# Side-chain swaps in a minibinder against a Bacillus CdiA-CT RNase A domain

The target, a CdiA-CT RNase A domain-containing protein from Bacillus, possibly shown as a single domain: MKRHVGKTDEELSQRLKKDLKITGSSTFKDRATAEKVASEVLKDPKNIKKVEKWLSDPKSRPTLALRYKGNGDVLGRSIERGSNTAEDVTNAKIVLKKGKDGEYILTGYPIK

The starting design, a helical minibinder of 69 residues: SRRAVEAELERLAAELKKERPKEYAEYKREAAKAKSRKAKYSVLASFVFRKGYISINEFLRYLNIILNN

The site combines a helical surface of the target, including Ala38, Ser39, Leu42, Lys43, Ile48, Val51, Glu52 and Leu55, with strands carrying Leu96, Glu103, Tyr104 and Ile105. It offers both hydrophobic side chains to cover and charged groups to pair with.

The binder meets it with its third and fourth helices. On the third, Phe49 rests against target Leu42 and Arg50 against target Lys43. The fourth presents a hydrophobic stripe of Ile56, Phe59, Leu60, Leu63 and Leu67, with hydrogen bonds from Asn64 and Asn68. All structures and effects on binding described here are computed, not measured.

## Ile56Thr

Swapping Ile56 on the fourth helix for threonine leaves predicted binding about the same. Isoleucine contacts target Ala38, Leu42 and Ile105, whereas the smaller, more polar threonine reaches only Leu42. Binder Leu60 and Asn64 also trade their contacts with target Glu103, including the hydrogen bond, for contacts with target Tyr104, which may offset the losses. The starting design remains the best design so far.

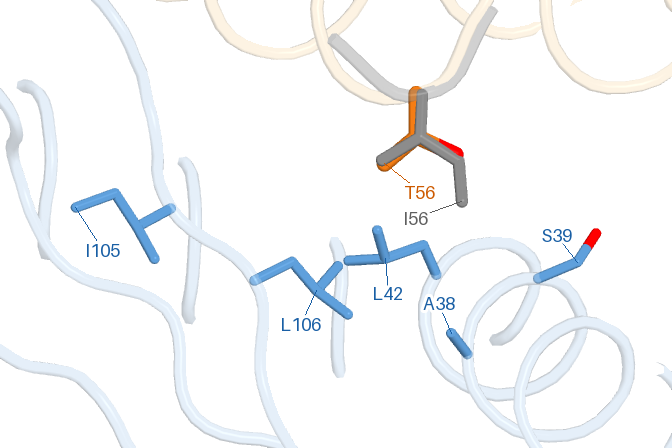
Ile56Thr, with the old side chain in gray, the new one in orange, and target Ala38, Ser39, Leu42, Ile105 and Leu106 in blue. These views use one predicted model apiece and draw its polar contacts as dashes; the text goes by what most predictions agree on, which may be fewer bonds.

## Asn57Met

Methionine in place of the neighboring Asn57 makes no appreciable difference to the modelled interface. Both side chains only graze target Glu103 and Tyr104, so the added hydrophobic surface apparently finds little to cover. The swap is not kept.

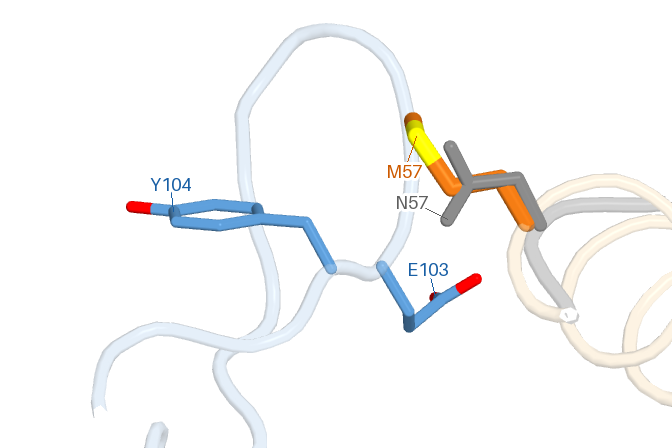
Asn57Met beside target Glu103 and Tyr104.

## Leu60Ala

The Leu60Ala variant is expected to be a far weaker binder. Leu60 extends from the middle of the fourth helix to target Leu96 and Glu103 in the strands. With alanine, the binder can no longer be placed reliably on the target, probably because a methyl group leaves empty much of the space that leucine fills. Leucine stays.

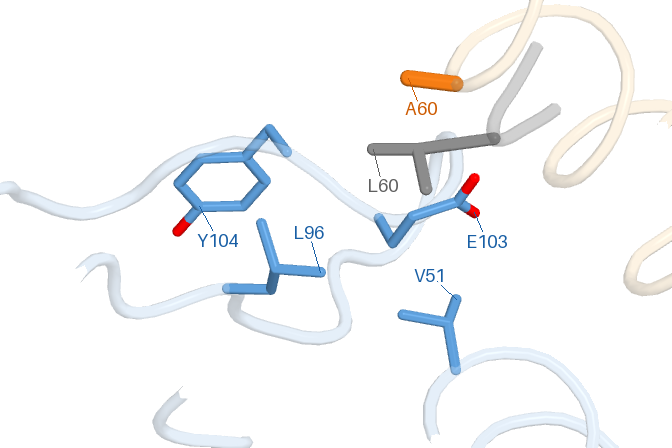
Leu60Ala with target Val51, Leu96, Glu103 and Tyr104.

## Phe49Gly and Asn64Arg

Together, Phe49Gly and Asn64Arg are predicted to destabilize the complex severely. In the best design so far, Phe49 covers target Leu42, while Asn64 touches target Leu55 and hydrogen-bonds to target Glu103. Glycine removes the ring and may loosen the third helix, and arginine puts a long, charged chain where a short amide fits. The variant has no dependable bound structure, and either swap could be responsible. Both are dropped.

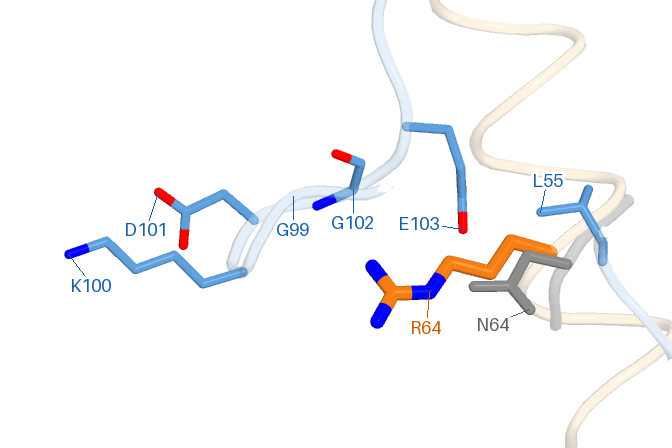
Asn64Arg near target Leu55 and the stretch from Gly99 to Glu103.

## Asn68Glu

With glutamate replacing Asn68, at the end of the fourth helix, the design is a poorer predicted binder. Asparagine hydrogen-bonds to the backbone of target Leu55, but glutamate makes no lasting contact, plausibly because a carboxylate cannot donate a hydrogen bond as an amide can.

The losses spread along the helix: Asn64 gives up its contact with target Leu55 and its hydrogen bond to target Glu103, and Ile56 parts from target Ile105. A new contact between binder Ser46 and target Ile48 does not appear to compensate, and Asn68 is retained.

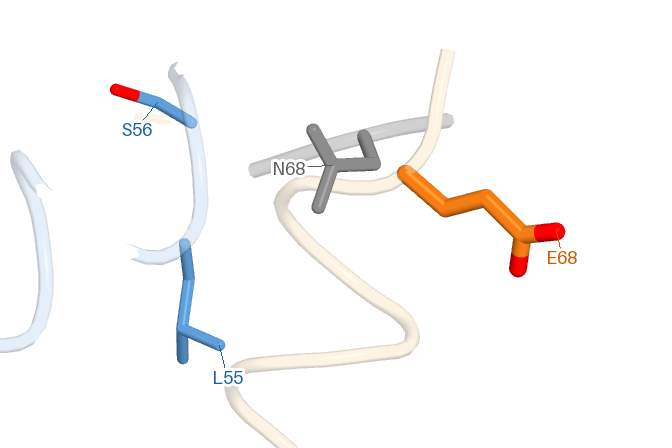
Asn68Glu next to target Leu55 and Ser56.

## Leu60His and Asn64Tyr

The modelled interface deteriorates sharply when Leu60His is combined with Asn64Tyr. The original residues lie one turn apart and between them contact target Leu55, Leu96 and Glu103. Two rigid rings with polar groups may fit poorly in that space, but the variant's placement is too uncertain to show new contacts, and the two effects cannot be separated. Neither swap is kept.

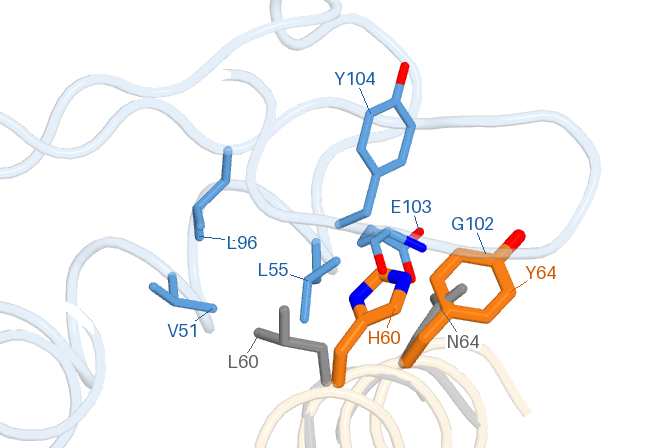
Leu60His and Asn64Tyr laid onto the earlier design's pose, with target Val51, Leu55, Leu96, Gly102, Glu103 and Tyr104.

## Phe49Leu and Leu67Thr

Pairing Phe49Leu with Leu67Thr is predicted to weaken binding greatly. Phe49 lies against target Leu42, and Leu67, late in the fourth helix, against target Glu52 and Leu55. No clear binding arrangement emerges after the swaps. Each trims hydrophobic surface, which is a plausible cause, although their separate costs are unknown. Both original residues stay.

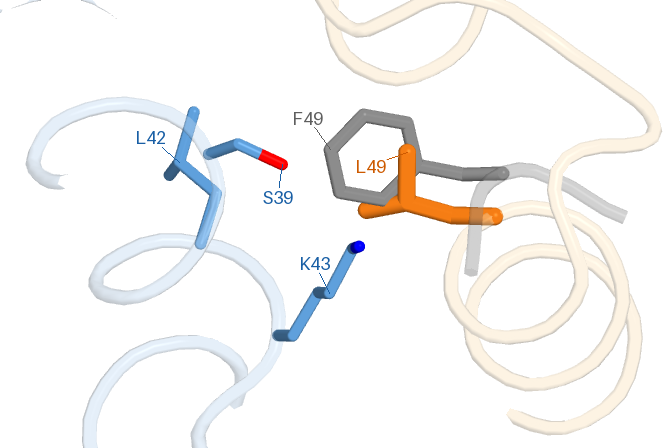
Phe49Leu facing target Ser39, Leu42 and Lys43.

## Leu60Arg

Arginine in place of Leu60 gives a much poorer predicted binder. Since leucine touches target Glu103, a salt bridge might seem within reach, yet the variant finds no convincing position on the target. Leucine also covers target Leu96, and burying a charge against that hydrophobic residue probably costs more than an ion pair could return. The swap is discarded.

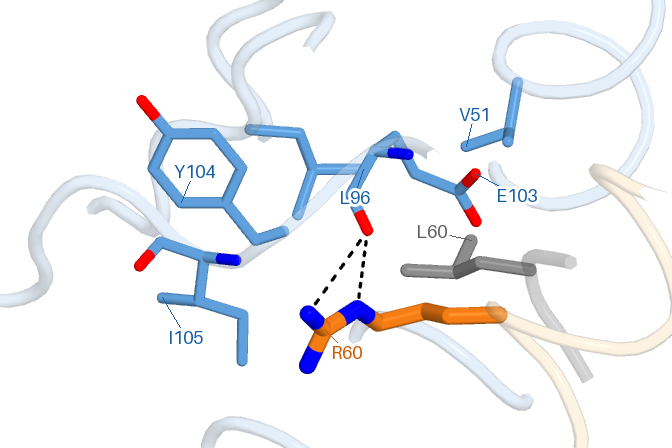
Leu60Arg among target Val51, Leu96, Glu103, Tyr104 and Ile105.

## Leu60Met

Leu60Met is predicted to destabilize the complex by a wide margin and is not carried forward. Methionine is hydrophobic and close to leucine in size, but no trustworthy complex shows it taking over the contacts with target Leu96 and Glu103. Taken with alanine and arginine, this suggests that the position depends on leucine's branched shape as well as its hydrophobicity.

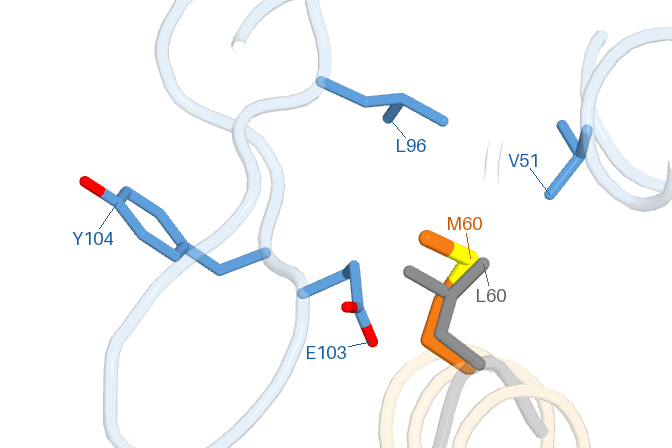
Leu60Met with target Val51, Leu96, Glu103 and Tyr104.

## Ser42Lys

Replacing Ser42 on the third helix with lysine is predicted to strengthen binding. The short serine hardly reaches target Glu52, whereas lysine forms a salt bridge with it. Length and positive charge together likely explain the gain, adding an interaction at a position that contributed little. This variant becomes the best design so far.

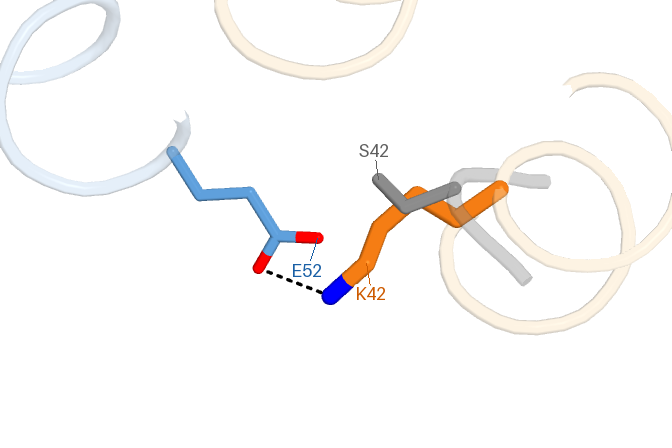
Ser42Lys opposite target Glu52.

## Glu26Ala and Arg50Ala

With Glu26Ala and Arg50Ala added to the Lys42 design, the modelled interface improves. Position 26, on the second helix, has no persistent contact with the target before or after. Position 50 lies against target Lys43 as either arginine or alanine.

The contacts therefore do not explain the gain. Removing a positive charge beside target Lys43 may relieve repulsion, and alanine generally favors helices, but neither swap is tested alone. Both are carried forward.

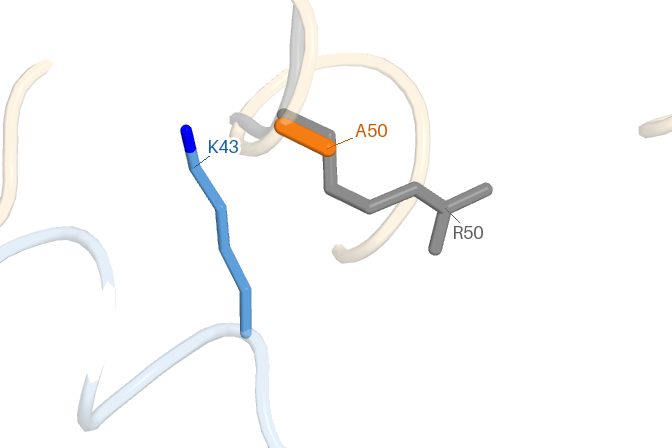
Arg50Ala beside target Lys43.

## Phe49Asp

The Phe49Asp variant is expected to be a much weaker binder than the best design so far. In that design, the ring of Phe49 spans target Ser39, Leu42 and Lys43. Aspartate yields no reliable bound arrangement despite the nearby lysine, probably because it removes a broad nonpolar surface and brings a charge up to target Leu42. Phenylalanine stays.

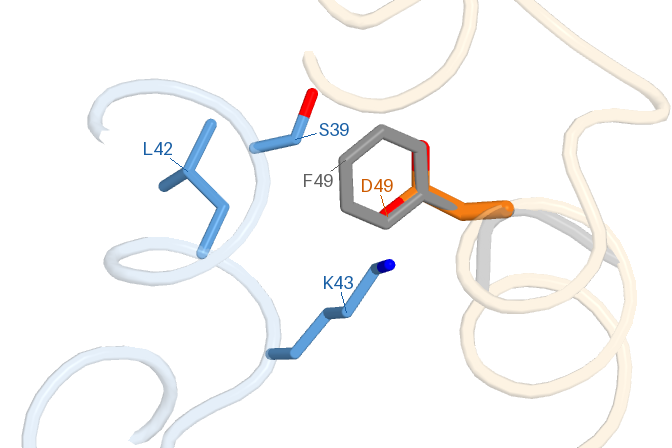
Phe49Asp laid onto the earlier design's pose, with target Ser39, Leu42 and Lys43.

## Phe49Trp and Asn68Tyr

Combining Phe49Trp with Asn68Tyr produces a far poorer predicted binder. Tryptophan may be too bulky for the surface around target Leu42, and tyrosine is unlikely to reproduce the short amide's hydrogen bond to the backbone of target Leu55. With the binder's position unresolved and both swaps made at once, neither explanation can be confirmed. The pair is dropped.

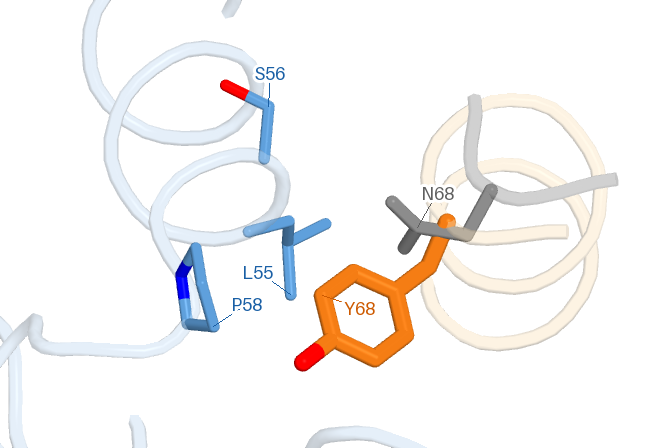
Asn68Tyr near target Leu55, Ser56 and Pro58.

## Val43Ile

Predicted binding is essentially unchanged when binder Val43 becomes isoleucine. Although it directly follows Lys42 on the third helix, neither side chain engages the target consistently, so the extra carbon presumably has nothing to add to the interface. Valine is retained.

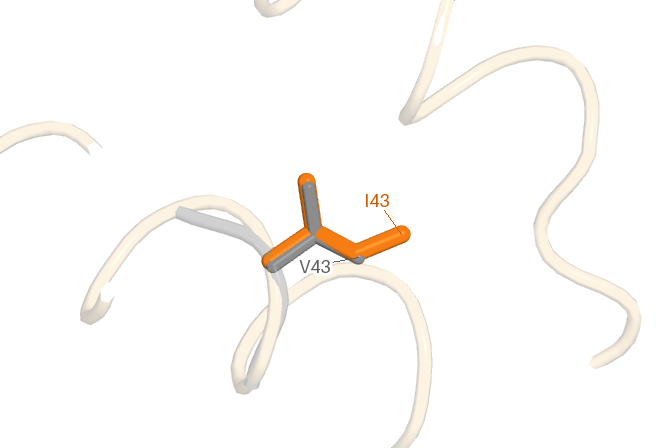
Val43Ile on the binder, with no target residue close enough to be drawn.

## Lys42His

Swapping binder Lys42 for histidine is predicted to weaken binding drastically. Lysine both lies against target Glu52 and forms a salt bridge with it. Histidine is shorter, stiffer and mostly uncharged at neutral pH, and the variant cannot be positioned with any certainty. The starting design has a defined interface with serine here, so loss of the salt bridge is probably only part of the cause, and the ring may also fit badly. Lysine stays.

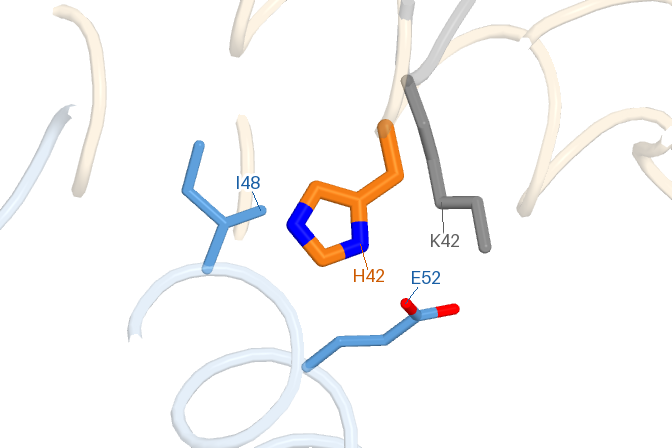
Lys42His with target Ile48 and Glu52.

## Ser46Pro

Proline in place of Ser46, on the third helix, is predicted to stabilize the complex. Serine makes no sustained contact in the best design so far, while proline's nonpolar ring sits against target Ile48. Binder Lys42 loses its close packing with target Glu52 but keeps the salt bridge.

Proline is usually costly within a helix because it lacks a backbone amide hydrogen. Here the new hydrophobic contact seems to outweigh any such cost, and the variant becomes the best design so far.

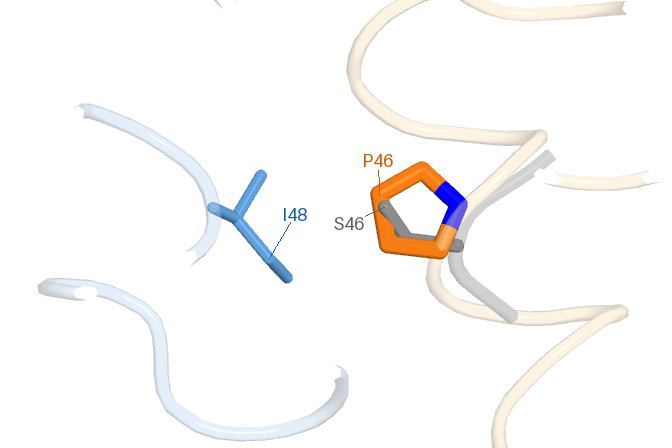
Ser46Pro beside target Ile48.

## Asn57Tyr

The modelled interface deteriorates greatly with Asn57Tyr. Where asparagine only skims target Glu103 and Tyr104, tyrosine settles against Tyr104, and binder Leu63 gains contacts with target Glu52 and Leu55. On the third helix, however, Phe49 loses target Ser39, and Ala50 loses a backbone hydrogen bond to target Lys43.

The rigid ring may shift the binder at the third helix's expense, in a way the flexible methionine tried earlier does not, though these contacts hardly account for so large a drop. Asn57 is retained.

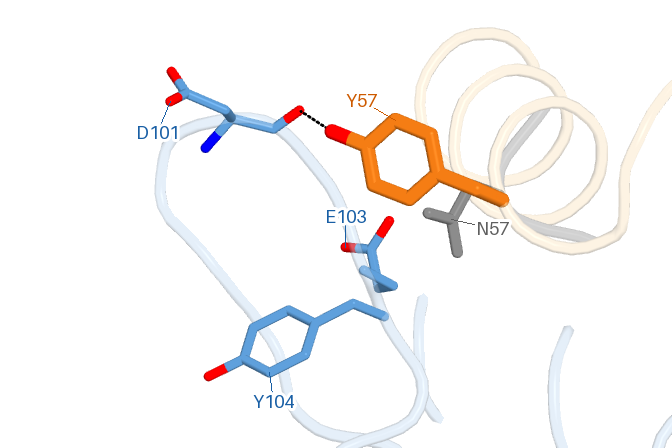
Asn57Tyr with target Asp101, Glu103 and Tyr104.

## The design with Glu26Ala, Ser42Lys, Ser46Pro and Arg50Ala

The best design overall carries these four swaps: SRRAVEAELERLAAELKKERPKEYAAYKREAAKAKSRKAKYKVLAPFVFAKGYISINEFLRYLNIILNN

It is expected to be a far stronger binder than the starting design, and its interface is modelled with confidence. Three of the swaps lie on the third helix, while the fourth helix keeps its original sequence.

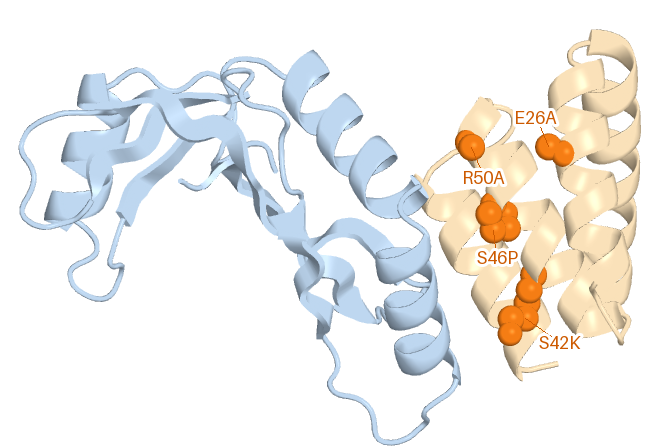
The whole final complex, with the target in pale blue, the binder in pale orange, and the side chains from Glu26Ala, Ser42Lys, Ser46Pro and Arg50Ala as orange spheres.

## What this target wants from a binder

The predictions favor a closely fitted hydrophobic center. The clearest preference is for leucine at binder position 60, against target Leu96, where alanine, arginine and even methionine fare far worse. Phenylalanine is favored at 49, over target Ser39, Leu42 and Lys43, although only aspartate is tested there alone. Binder Phe59 covers target Ile48 and binder Leu67 covers target Leu55, but neither is varied by itself. Ile56 is more forgiving and tolerates threonine.

Around that center, the predictions favor a long, positive side chain at binder position 42 to pair with target Glu52, and a short amide at 68 to bond with the backbone of target Leu55. Asn64 supplies a hydrogen bond to target Glu103, though the evidence for keeping it comes only from paired swaps. Compact nonpolar residues suit the third helix: proline at 46 against target Ile48, and alanine at 50 beside target Lys43, the latter supported only together with Ala26.

The changes predicted to be worth avoiding are charges in the hydrophobic center, a different shape at 60, histidine at 42, glutamate at 68 and tyrosine at 57. The modelled gains come from leaving the central residues in place and adjusting lightly engaged positions, and a new contact has to be weighed against whatever it displaces elsewhere on the interface.